The target is a PqqD family protein from an unclassified member of the Elusimicrobiota, and the sequence used may be just one domain of it. The site spans a short strand, loops and neighbouring helices, mixing hydrophobic side chains with acidic ones.

Target sequence: MAGAKQNSGISAAVTWRKTGDEAVILNLETSEYYSLNETGTFIWELLAAGKPAARITEALSAEYGVTADQAAEDLADFLKDLSKLKILSRETAK

Starting antibody Fv: VH: EVQLVESGGGLVQPGGSLRLSCAASGFNFSFYKMHWVRQAPGKGLEWVSAITALIIVIYYADSVKGRFTISRDNSKNTLYLQMNSLRAEDTAVYYCARNSRPSFFSGSRMGVWGQGTLVTVSS VL: DIQMTQSPSSLSASVGDRVTITCQASQDIDKELNWYQQKPGKAPKLLIYDATSLETGVPSRFSGSGSGTDFTFTISSLQPEDIATYYCQQDDDSPYTFGQGTKVEIK

The two are predicted to dock like this:
Amino acid sequence: MAGAKQNSGISAAVTWRKTGDEAVILNLETSEYYSLNETGTFIWELLAAGKPAARITEALSAEYGVTADQAAEDLADFLKDLSKLKILSRETAK
Amino acid sequence: EVQLVESGGGLVQPGGSLRLSCAASGFNFSFYKMHWVRQAPGKGLEWVSAITALIIVIYYADSVKGRFTISRDNSKNTLYLQMNSLRAEDTAVYYCARNSRPSFFSGSRMGVWGQGTLVTVSS
Amino acid sequence: DIQMTQSPSSLSASVGDRVTITCQASQDIDKELNWYQQKPGKAPKLLIYDATSLETGVPSRFSGSGSGTDFTFTISSLQPEDIATYYCQQDDDSPYTFGQGTKVEIK
Repeated sequence: MAGAKQNSGISAAVTWRKTGDEAVILNLETSEYYSLNETGTFIWELLAAGKPAARITEALSAEYGVTADQAAEDLADFLKDLSKLKILSRETAK
Repeated sequence: EVQLVESGGGLVQPGGSLRLSCAASGFNFSFYKMHWVRQAPGKGLEWVSAITALIIVIYYADSVKGRFTISRDNSKNTLYLQMNSLRAEDTAVYYCARNSRPSFFSGSRMGVWGQGTLVTVSS
Repeated sequence: DIQMTQSPSSLSASVGDRVTITCQASQDIDKELNWYQQKPGKAPKLLIYDATSLETGVPSRFSGSGSGTDFTFTISSLQPEDIATYYCQQDDDSPYTFGQGTKVEIK
């Protein structure tokens, strides 16, 4: 359950495991290891399932009670951070 | 209304321990990088520690490494600072601060601050 | 660690005067520099980020300039409510160090 799925935008070098409500990500290319908190894991699982940004934004808004605009901004920042860590492929950083 | 409220300050002897709390409200706490910044009486600001949000990374100033532990409990919207092996030079007002924007790499511009809690380390 | 050196440590000026504070980084930090205002007994307040950008709600008499190692903060026309200590802070790399502060008073 650790590899990237097609069209998720996650680098093929990335593996992860969920532990409780949190997750751990390993980037095999950089050898870096990251923990995701509950919110990061919530977003990550939707991303790993190949959900488009609009669906993830809706899910964030519903789960955390924030406006759609705030959820979209927060998601964009999270994806940008994942790209900087080489967890996302270059094409999905857009 | 976005709010940060620190608590847990007080008088403690050298070598002692103290746990600070910062209660957050009015925003999605789990999305934001959080900081502790301290200010000794009559002195300037000194950055102490940070903990990032969605992907967890922790940073410390050299002066507190090995003695202080930053942590967060997102289910309680609370940031913590466990301070061990306290020294007289740790005497300060301790501020909780939030990054201006969510995300791991959005810099460390601190747009929201609490009012601080005083820690006095004295015999 | 990146050291931040502010000058002057304190100043006195009249209402309406132009006030200038400088901040020097020990290494190139590009534009990763913020300016804060702290009034007595209060928490700091972010005024300027990325060296030149005004935080929302900050009066336009406050400005910042510079890049690399040398940065300037300016109050174009000092007002009585601007009595405070001003700090620069780099956010290029941890630890996210502050300058020692500049106390501004009205004479």

All structures and binding effects here are computed, not measured. Numbering runs sequentially along each chain rather than following an antibody scheme. The baseline is the best design so far, and each new design is built on it and compared with it.

Problem. How does the starting antibody respond to heavy-chain S30N/A53P/F105Y, one swap in each CDR?

Solution. Predicted affinity is much lower, so the baseline stays. Heavy-chain S30 and A53 originally hydrogen-bond to target N37, while F105 lies against target D81, K84 and L85. Proline may strain CDR-H2, but the variant cannot be placed reliably, leaving the cause unknown.

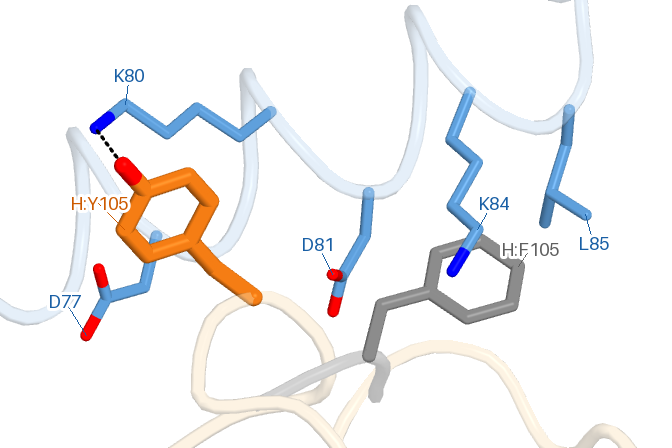
Heavy-chain F105Y near target D81, K84 and L85, with the old side chain gray, the new one orange and target residues blue. Each close-up shows one of several predicted models, with close polar atoms joined by dashes; the text follows the consensus of the predictions, so the two can differ.

Problem. What follows from heavy-chain F31S/I56V/F105W?

Solution. These swaps are predicted to impair binding and are dropped. Serine removes the heavy-chain F31 ring that rests against target T39 and D74, and tryptophan adds bulk beside target L85. Either could matter, but the binding geometry is too uncertain to tell.

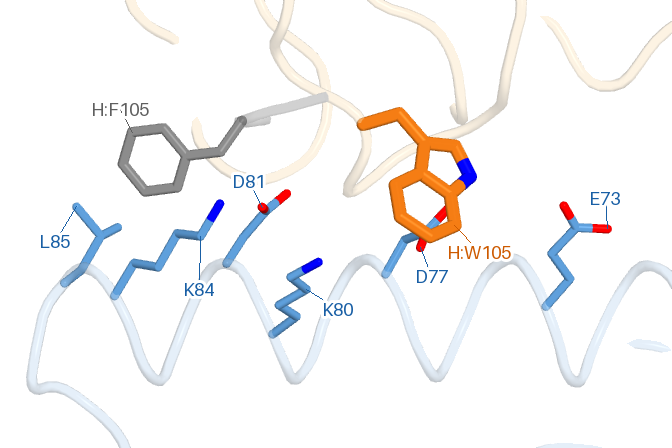
Heavy-chain F105W, laid onto the baseline's pose, near target D81, K84 and L85.

Problem. How does heavy-chain L54H/F105I, in CDR-H2 and CDR-H3, compare?

Solution. It scores far below the baseline and is discarded. Heavy-chain L54 nestles against target T39, G40 and F78, and F105 covers target L85, so both swaps alter hydrophobic contacts. Without a dependable model of the complex, neither can be singled out.

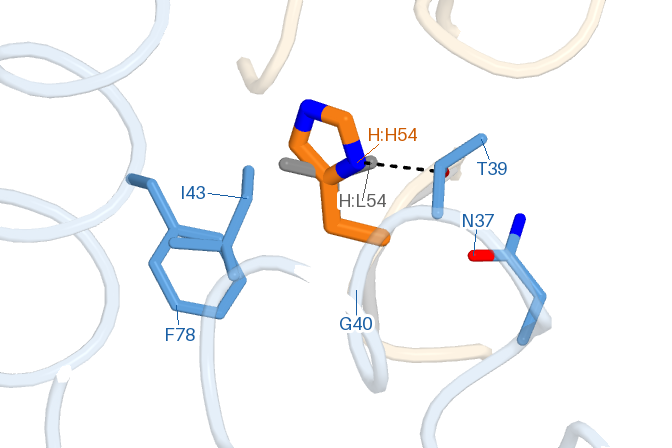
Heavy-chain L54H among target N37, T39, G40, I43 and F78.

Problem. What happens with heavy-chain A53S/I56S/P102A?

Solution. The design is predicted to bind more weakly and is set aside. Heavy-chain S56 keeps the backbone pairing with target S35 and adds a hydrogen bond to it. However, heavy-chain S53 loses the backbone bond to target N37, and A102 gives up proline's contact with target D74. The new bond apparently cannot repay these losses.

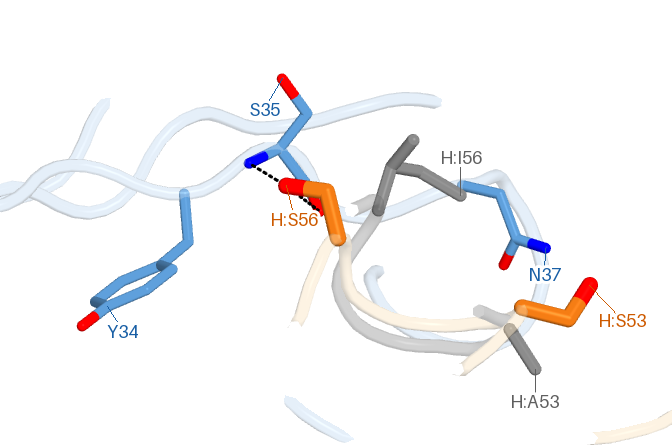
Heavy-chain I56S/A53S beside target Y34, S35 and N37.

Problem. What does heavy-chain N99D/F104G/F105L, all within CDR-H3, do?

Solution. It is predicted to improve binding and becomes the baseline. Heavy-chain G104 and L105 keep their backbone hydrogen bonds to target D81, and leucine still reaches target L85. Heavy-chain position 99 makes no lasting contact before or after. The phenylalanine rings therefore seem dispensable here, though the contacts do not explain the gain.

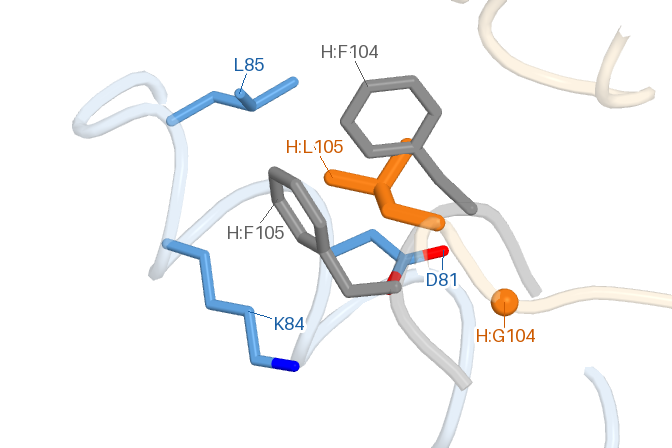
Heavy-chain F105L/F104G near target D81, K84 and L85.

Problem. On this baseline, how does heavy-chain S30D/L54M/G104Y fare?

Solution. Predicted affinity is lower, and the swaps are not kept. Heavy-chain M54 reproduces leucine's contacts, but D30 loses serine's hydrogen bond to target T39 and brings a negative charge close to target E38. Heavy-chain Y104 only grazes the target, forfeiting the backbone bond to target D81. Repulsion and lost bonds plausibly share the cost.

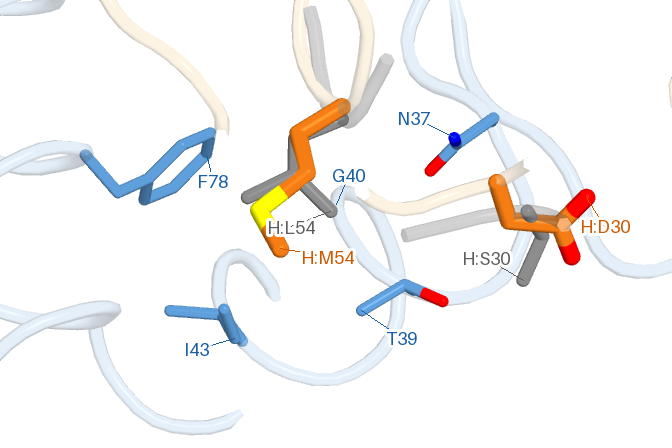
Heavy-chain L54M/S30D near target N37, T39, G40 and F78.

Problem. What is the effect of heavy-chain L54S/I55F/L105T?

Solution. It is predicted to destabilize the complex severely, so the baseline holds. Heavy-chain L54, I55 and L105 together cover a hydrophobic patch that includes target L36, F78 and L85. Serine and threonine offer less nonpolar surface, and phenylalanine has a different shape. This remains conjecture, since no trustworthy binding arrangement emerges.

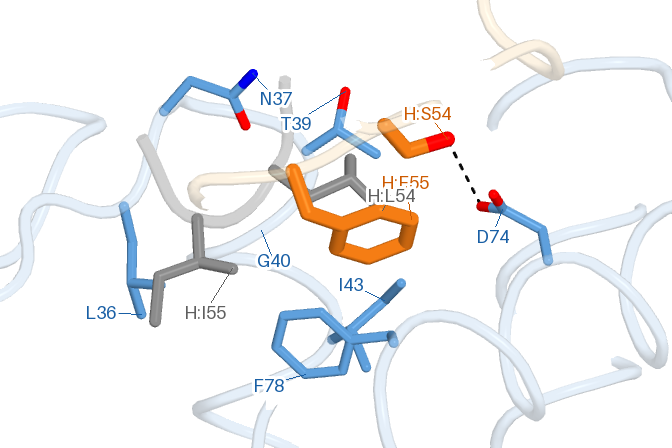
Heavy-chain I55F/L54S near target L36, T39, G40 and F78.

Problem. Where does heavy-chain L54H/S103G stand?

Solution. It scores above the baseline and replaces it. Heavy-chain H54 preserves leucine's backbone pairing with target N37 and its contact with target F78, while adding hydrogen bonds to target N37, T39 and D74. A polar ring seems suited to this boundary between hydrophobic and polar surface. Heavy-chain G103 forms a backbone bond to target D74, which serine only skimmed. Either swap may drive the gain, and the earlier result with L54H/F105I evidently does not rule out histidine.

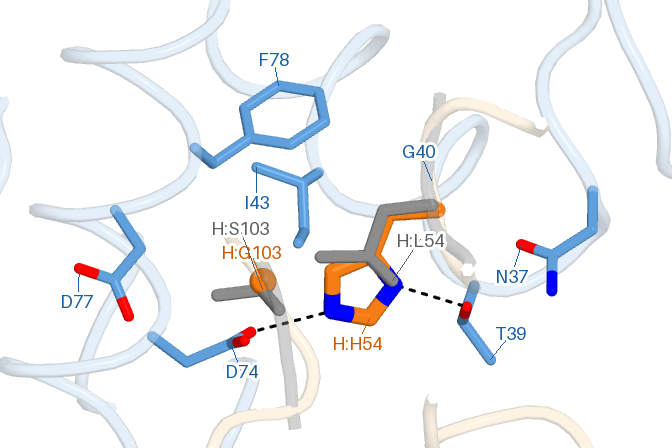
Heavy-chain L54H/S103G around target N37, T39, D74 and F78.

Problem. How does heavy-chain S30D/F31Y/L105P change matters?

Solution. These swaps are predicted to weaken binding and are left behind. Heavy-chain D30 trades a hydrogen bond with target E38 for likely repulsion. Heavy-chain Y31 bonds to target D74 but loses contact with target L60, Y64 and V66. Proline has no backbone NH, and heavy-chain P105 loses the bond to target D81 as well as contact with target L85.

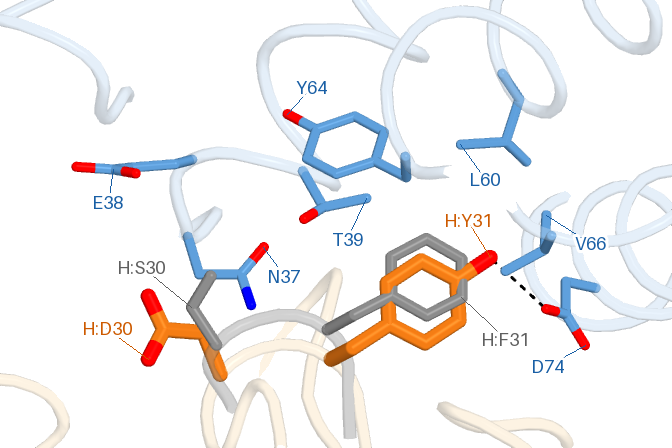
Heavy-chain F31Y/S30D near target E38, T39, Y64, V66 and D74.

Problem. What comes of the adjacent CDR-H3 swaps in heavy-chain P102Y/G103A?

Solution. The design scores below the baseline, which is retained. Heavy-chain Y102 gains a hydrogen bond to target Q70, and A103 keeps the backbone bond to target D74. Next door, however, heavy-chain R101 loses its salt bridge with target E73. Replacing proline and glycine may reshape the loop at that bridge's expense.

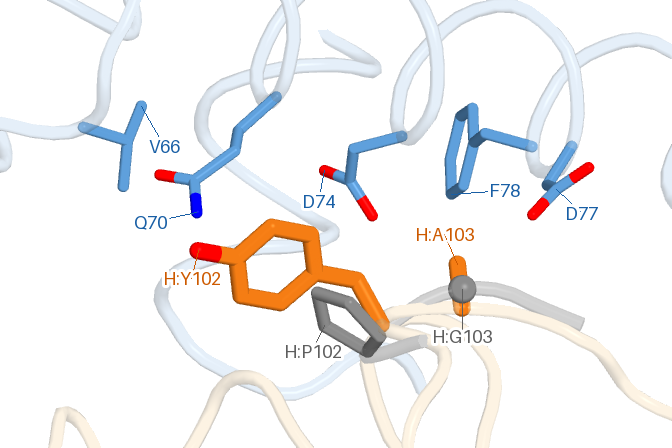
Heavy-chain G103A/P102Y beside target Q70, D74, D77 and F78.

Problem. How does the model judge heavy-chain I56T/P102S?

Solution. It predicts weaker binding, so neither swap is kept. Heavy-chain T56 maintains the backbone pairing with target S35 but no longer touches target N37. Heavy-chain S102 hydrogen-bonds to target D74, while G103 loses its own bond to that residue. Proline's rigidity may help hold this loop in position.

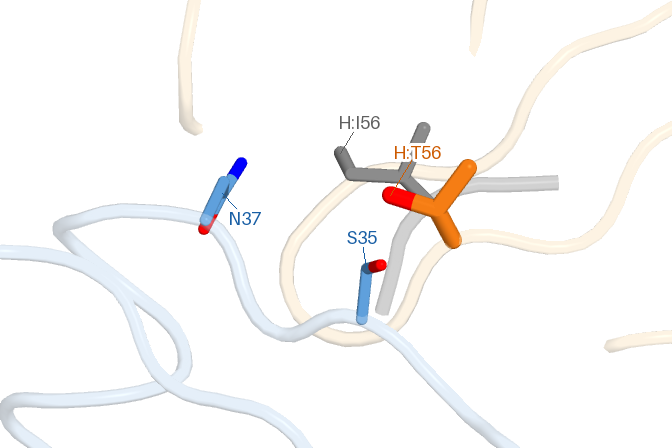
Heavy-chain I56T next to target S35 and N37.

Problem. What about heavy-chain I56T/R101N/L105N?

Solution. Predicted affinity falls sharply, and the baseline stands. Heavy-chain N101, shorter and uncharged, cannot replace arginine's salt bridges with target E73 and D77. Heavy-chain N105 loses leucine's hold on target D81 and L85, and T56 again lacks contact with target N37. Losing both CDR-H3 anchors probably explains much of the drop.

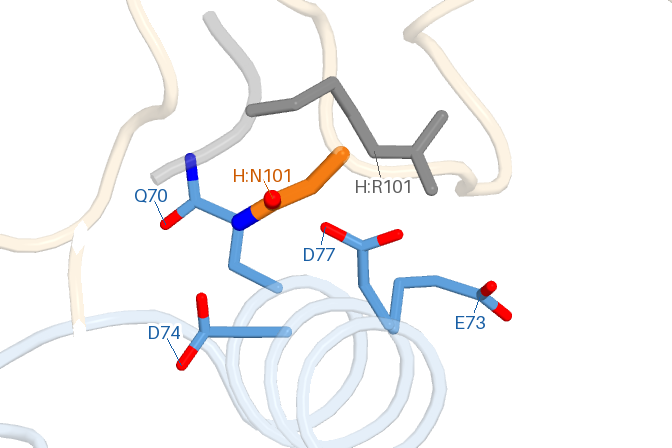
Heavy-chain R101N facing target Q70, E73, D74 and D77.

Problem. How does heavy-chain F31Y/I56T perform?

Solution. Predicted binding is essentially unchanged, and the baseline remains. Heavy-chain Y31 keeps phenylalanine's contacts and adds a hydrogen bond to target D74, but H54 loses its bond to the same residue, and T56 gives up contact with target N37. Gains and losses may cancel. The result also suggests that I56T is not the main cause of the two preceding drops.

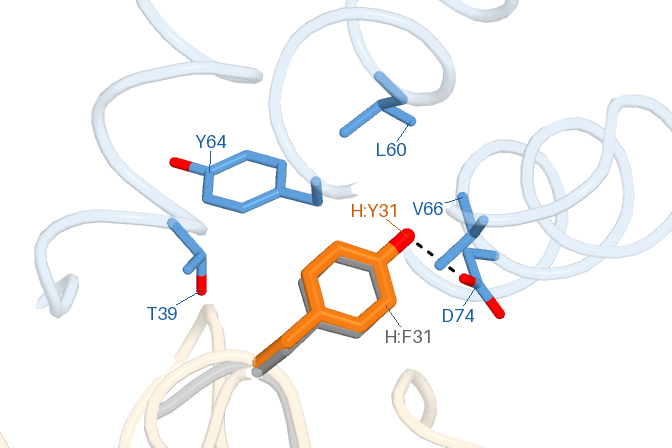
Heavy-chain F31Y among target T39, L60, Y64, V66 and D74.

Problem. What results from heavy-chain F31Y/I56V/G104K?

Solution. The design is predicted to bind more tightly and becomes the baseline. Heavy-chain Y31 again bonds to target D74, and V56 keeps the backbone pairing while touching target S35 and N37. Heavy-chain K104 lies against target D77, where glycine made little contact. Its positive charge should suit this acidic helix, although no salt bridge is modelled. Comparison with F31Y/I56T points to valine, lysine or both as the advantage.

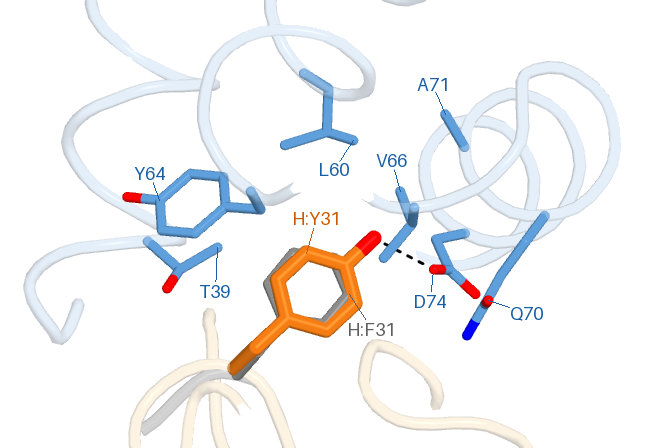
Heavy-chain F31Y near target T39, Y64, V66 and D74.

Problem. How does heavy-chain Y32H/H54L/I55F compare?

Solution. It is predicted to impair binding greatly and is dropped. Heavy-chain L54 and F55 touch more hydrophobic residues, with the ring reaching target Y34 and L85. Yet heavy-chain H32 loses the hydrogen bond to target Q70, S30 and position 54 each lose a bond to target N37, and R101 loses its bridge to target E73. The bulkier ring may push the antibody off these polar partners.

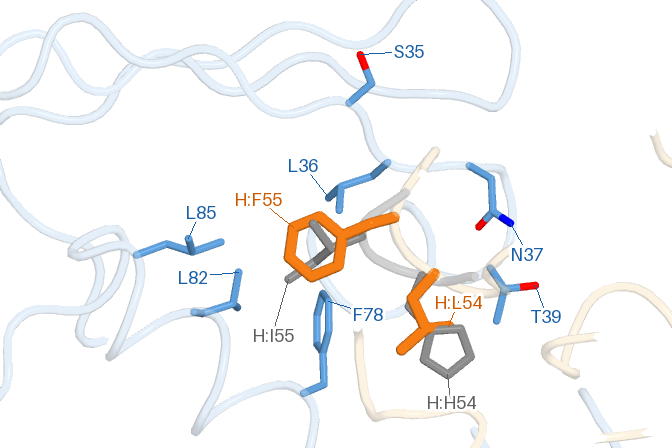
Heavy-chain H54L/I55F near target L36, N37, F78, L82 and L85.

Problem. What does heavy-chain Y31L/Y32N, in CDR-H1, do?

Solution. It is predicted to destabilize the complex, leaving the baseline in place. Heavy-chain L31 still touches target T39 and Y64 but loses target V66 and D74, while N32 no longer reaches target Q70. Heavy-chain H54 recovers hydrogen bonds to target T39 and D74, apparently without compensating for the tyrosines' reach and hydroxyl groups.

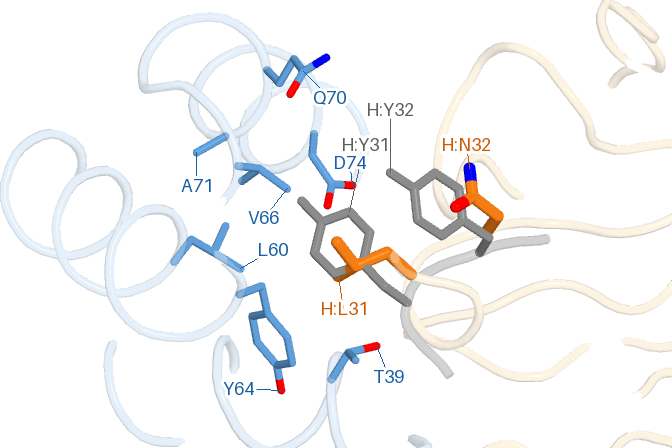
Heavy-chain Y31L/Y32N near target T39, Y64, V66, Q70 and D74.

The best design overall carries heavy-chain F31Y/L54H/I56V/N99D/S103G/F104K/F105L, with the light-chain sequence unchanged. It is predicted to bind far more tightly than the start, and its interface is modelled with confidence.

Final sequence: VH: EVQLVESGGGLVQPGGSLRLSCAASGFNFSYYKMHWVRQAPGKGLEWVSAITAHIVVIYYADSVKGRFTISRDNSKNTLYLQMNSLRAEDTAVYYCARDSRPGKLSGSRMGVWGQGTLVTVSS VL: DIQMTQSPSSLSASVGDRVTITCQASQDIDKELNWYQQKPGKAPKLLIYDATSLETGVPSRFSGSGSGTDFTFTISSLQPEDIATYYCQQDDDSPYTFGQGTKVEIK

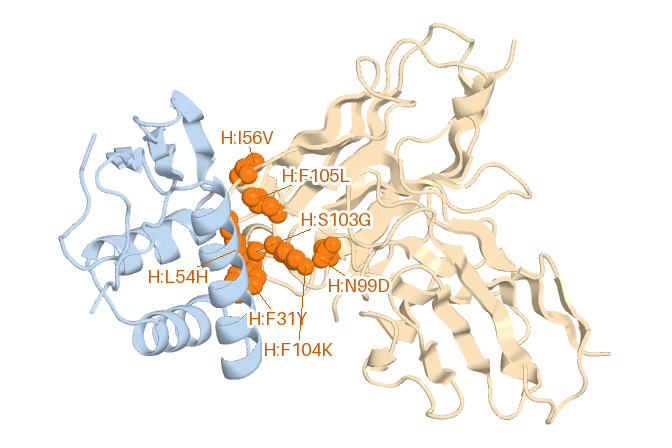
The final complex, with the target pale blue, the binder pale orange and side chains that differ from the start as orange spheres.

Because the swaps come in groups, individual preferences are inferences. In CDR-H2, the predictions favor backbone pairing with target S35 and N37, supported by histidine at heavy-chain 54 and a branched hydrophobic residue at 56, with isoleucine at 55 against target L36, F78 and L82. In CDR-H1, they favor neutral serine at heavy-chain 30, an aromatic ring at 31 against target T39, Y64 and V66, and tyrosine at 32 reaching target Q70.

Along the acidic helix, the predictions favor heavy-chain R101 bridging target E73 and D77, proline and glycine at 102 and 103, lysine at 104, and leucine at 105 with its backbone bonded to target D81. They argue against negative charge near target E38, phenylalanine at heavy-chain 55, proline or small polar residues at 105, and added contacts that displace existing hydrogen bonds or salt bridges.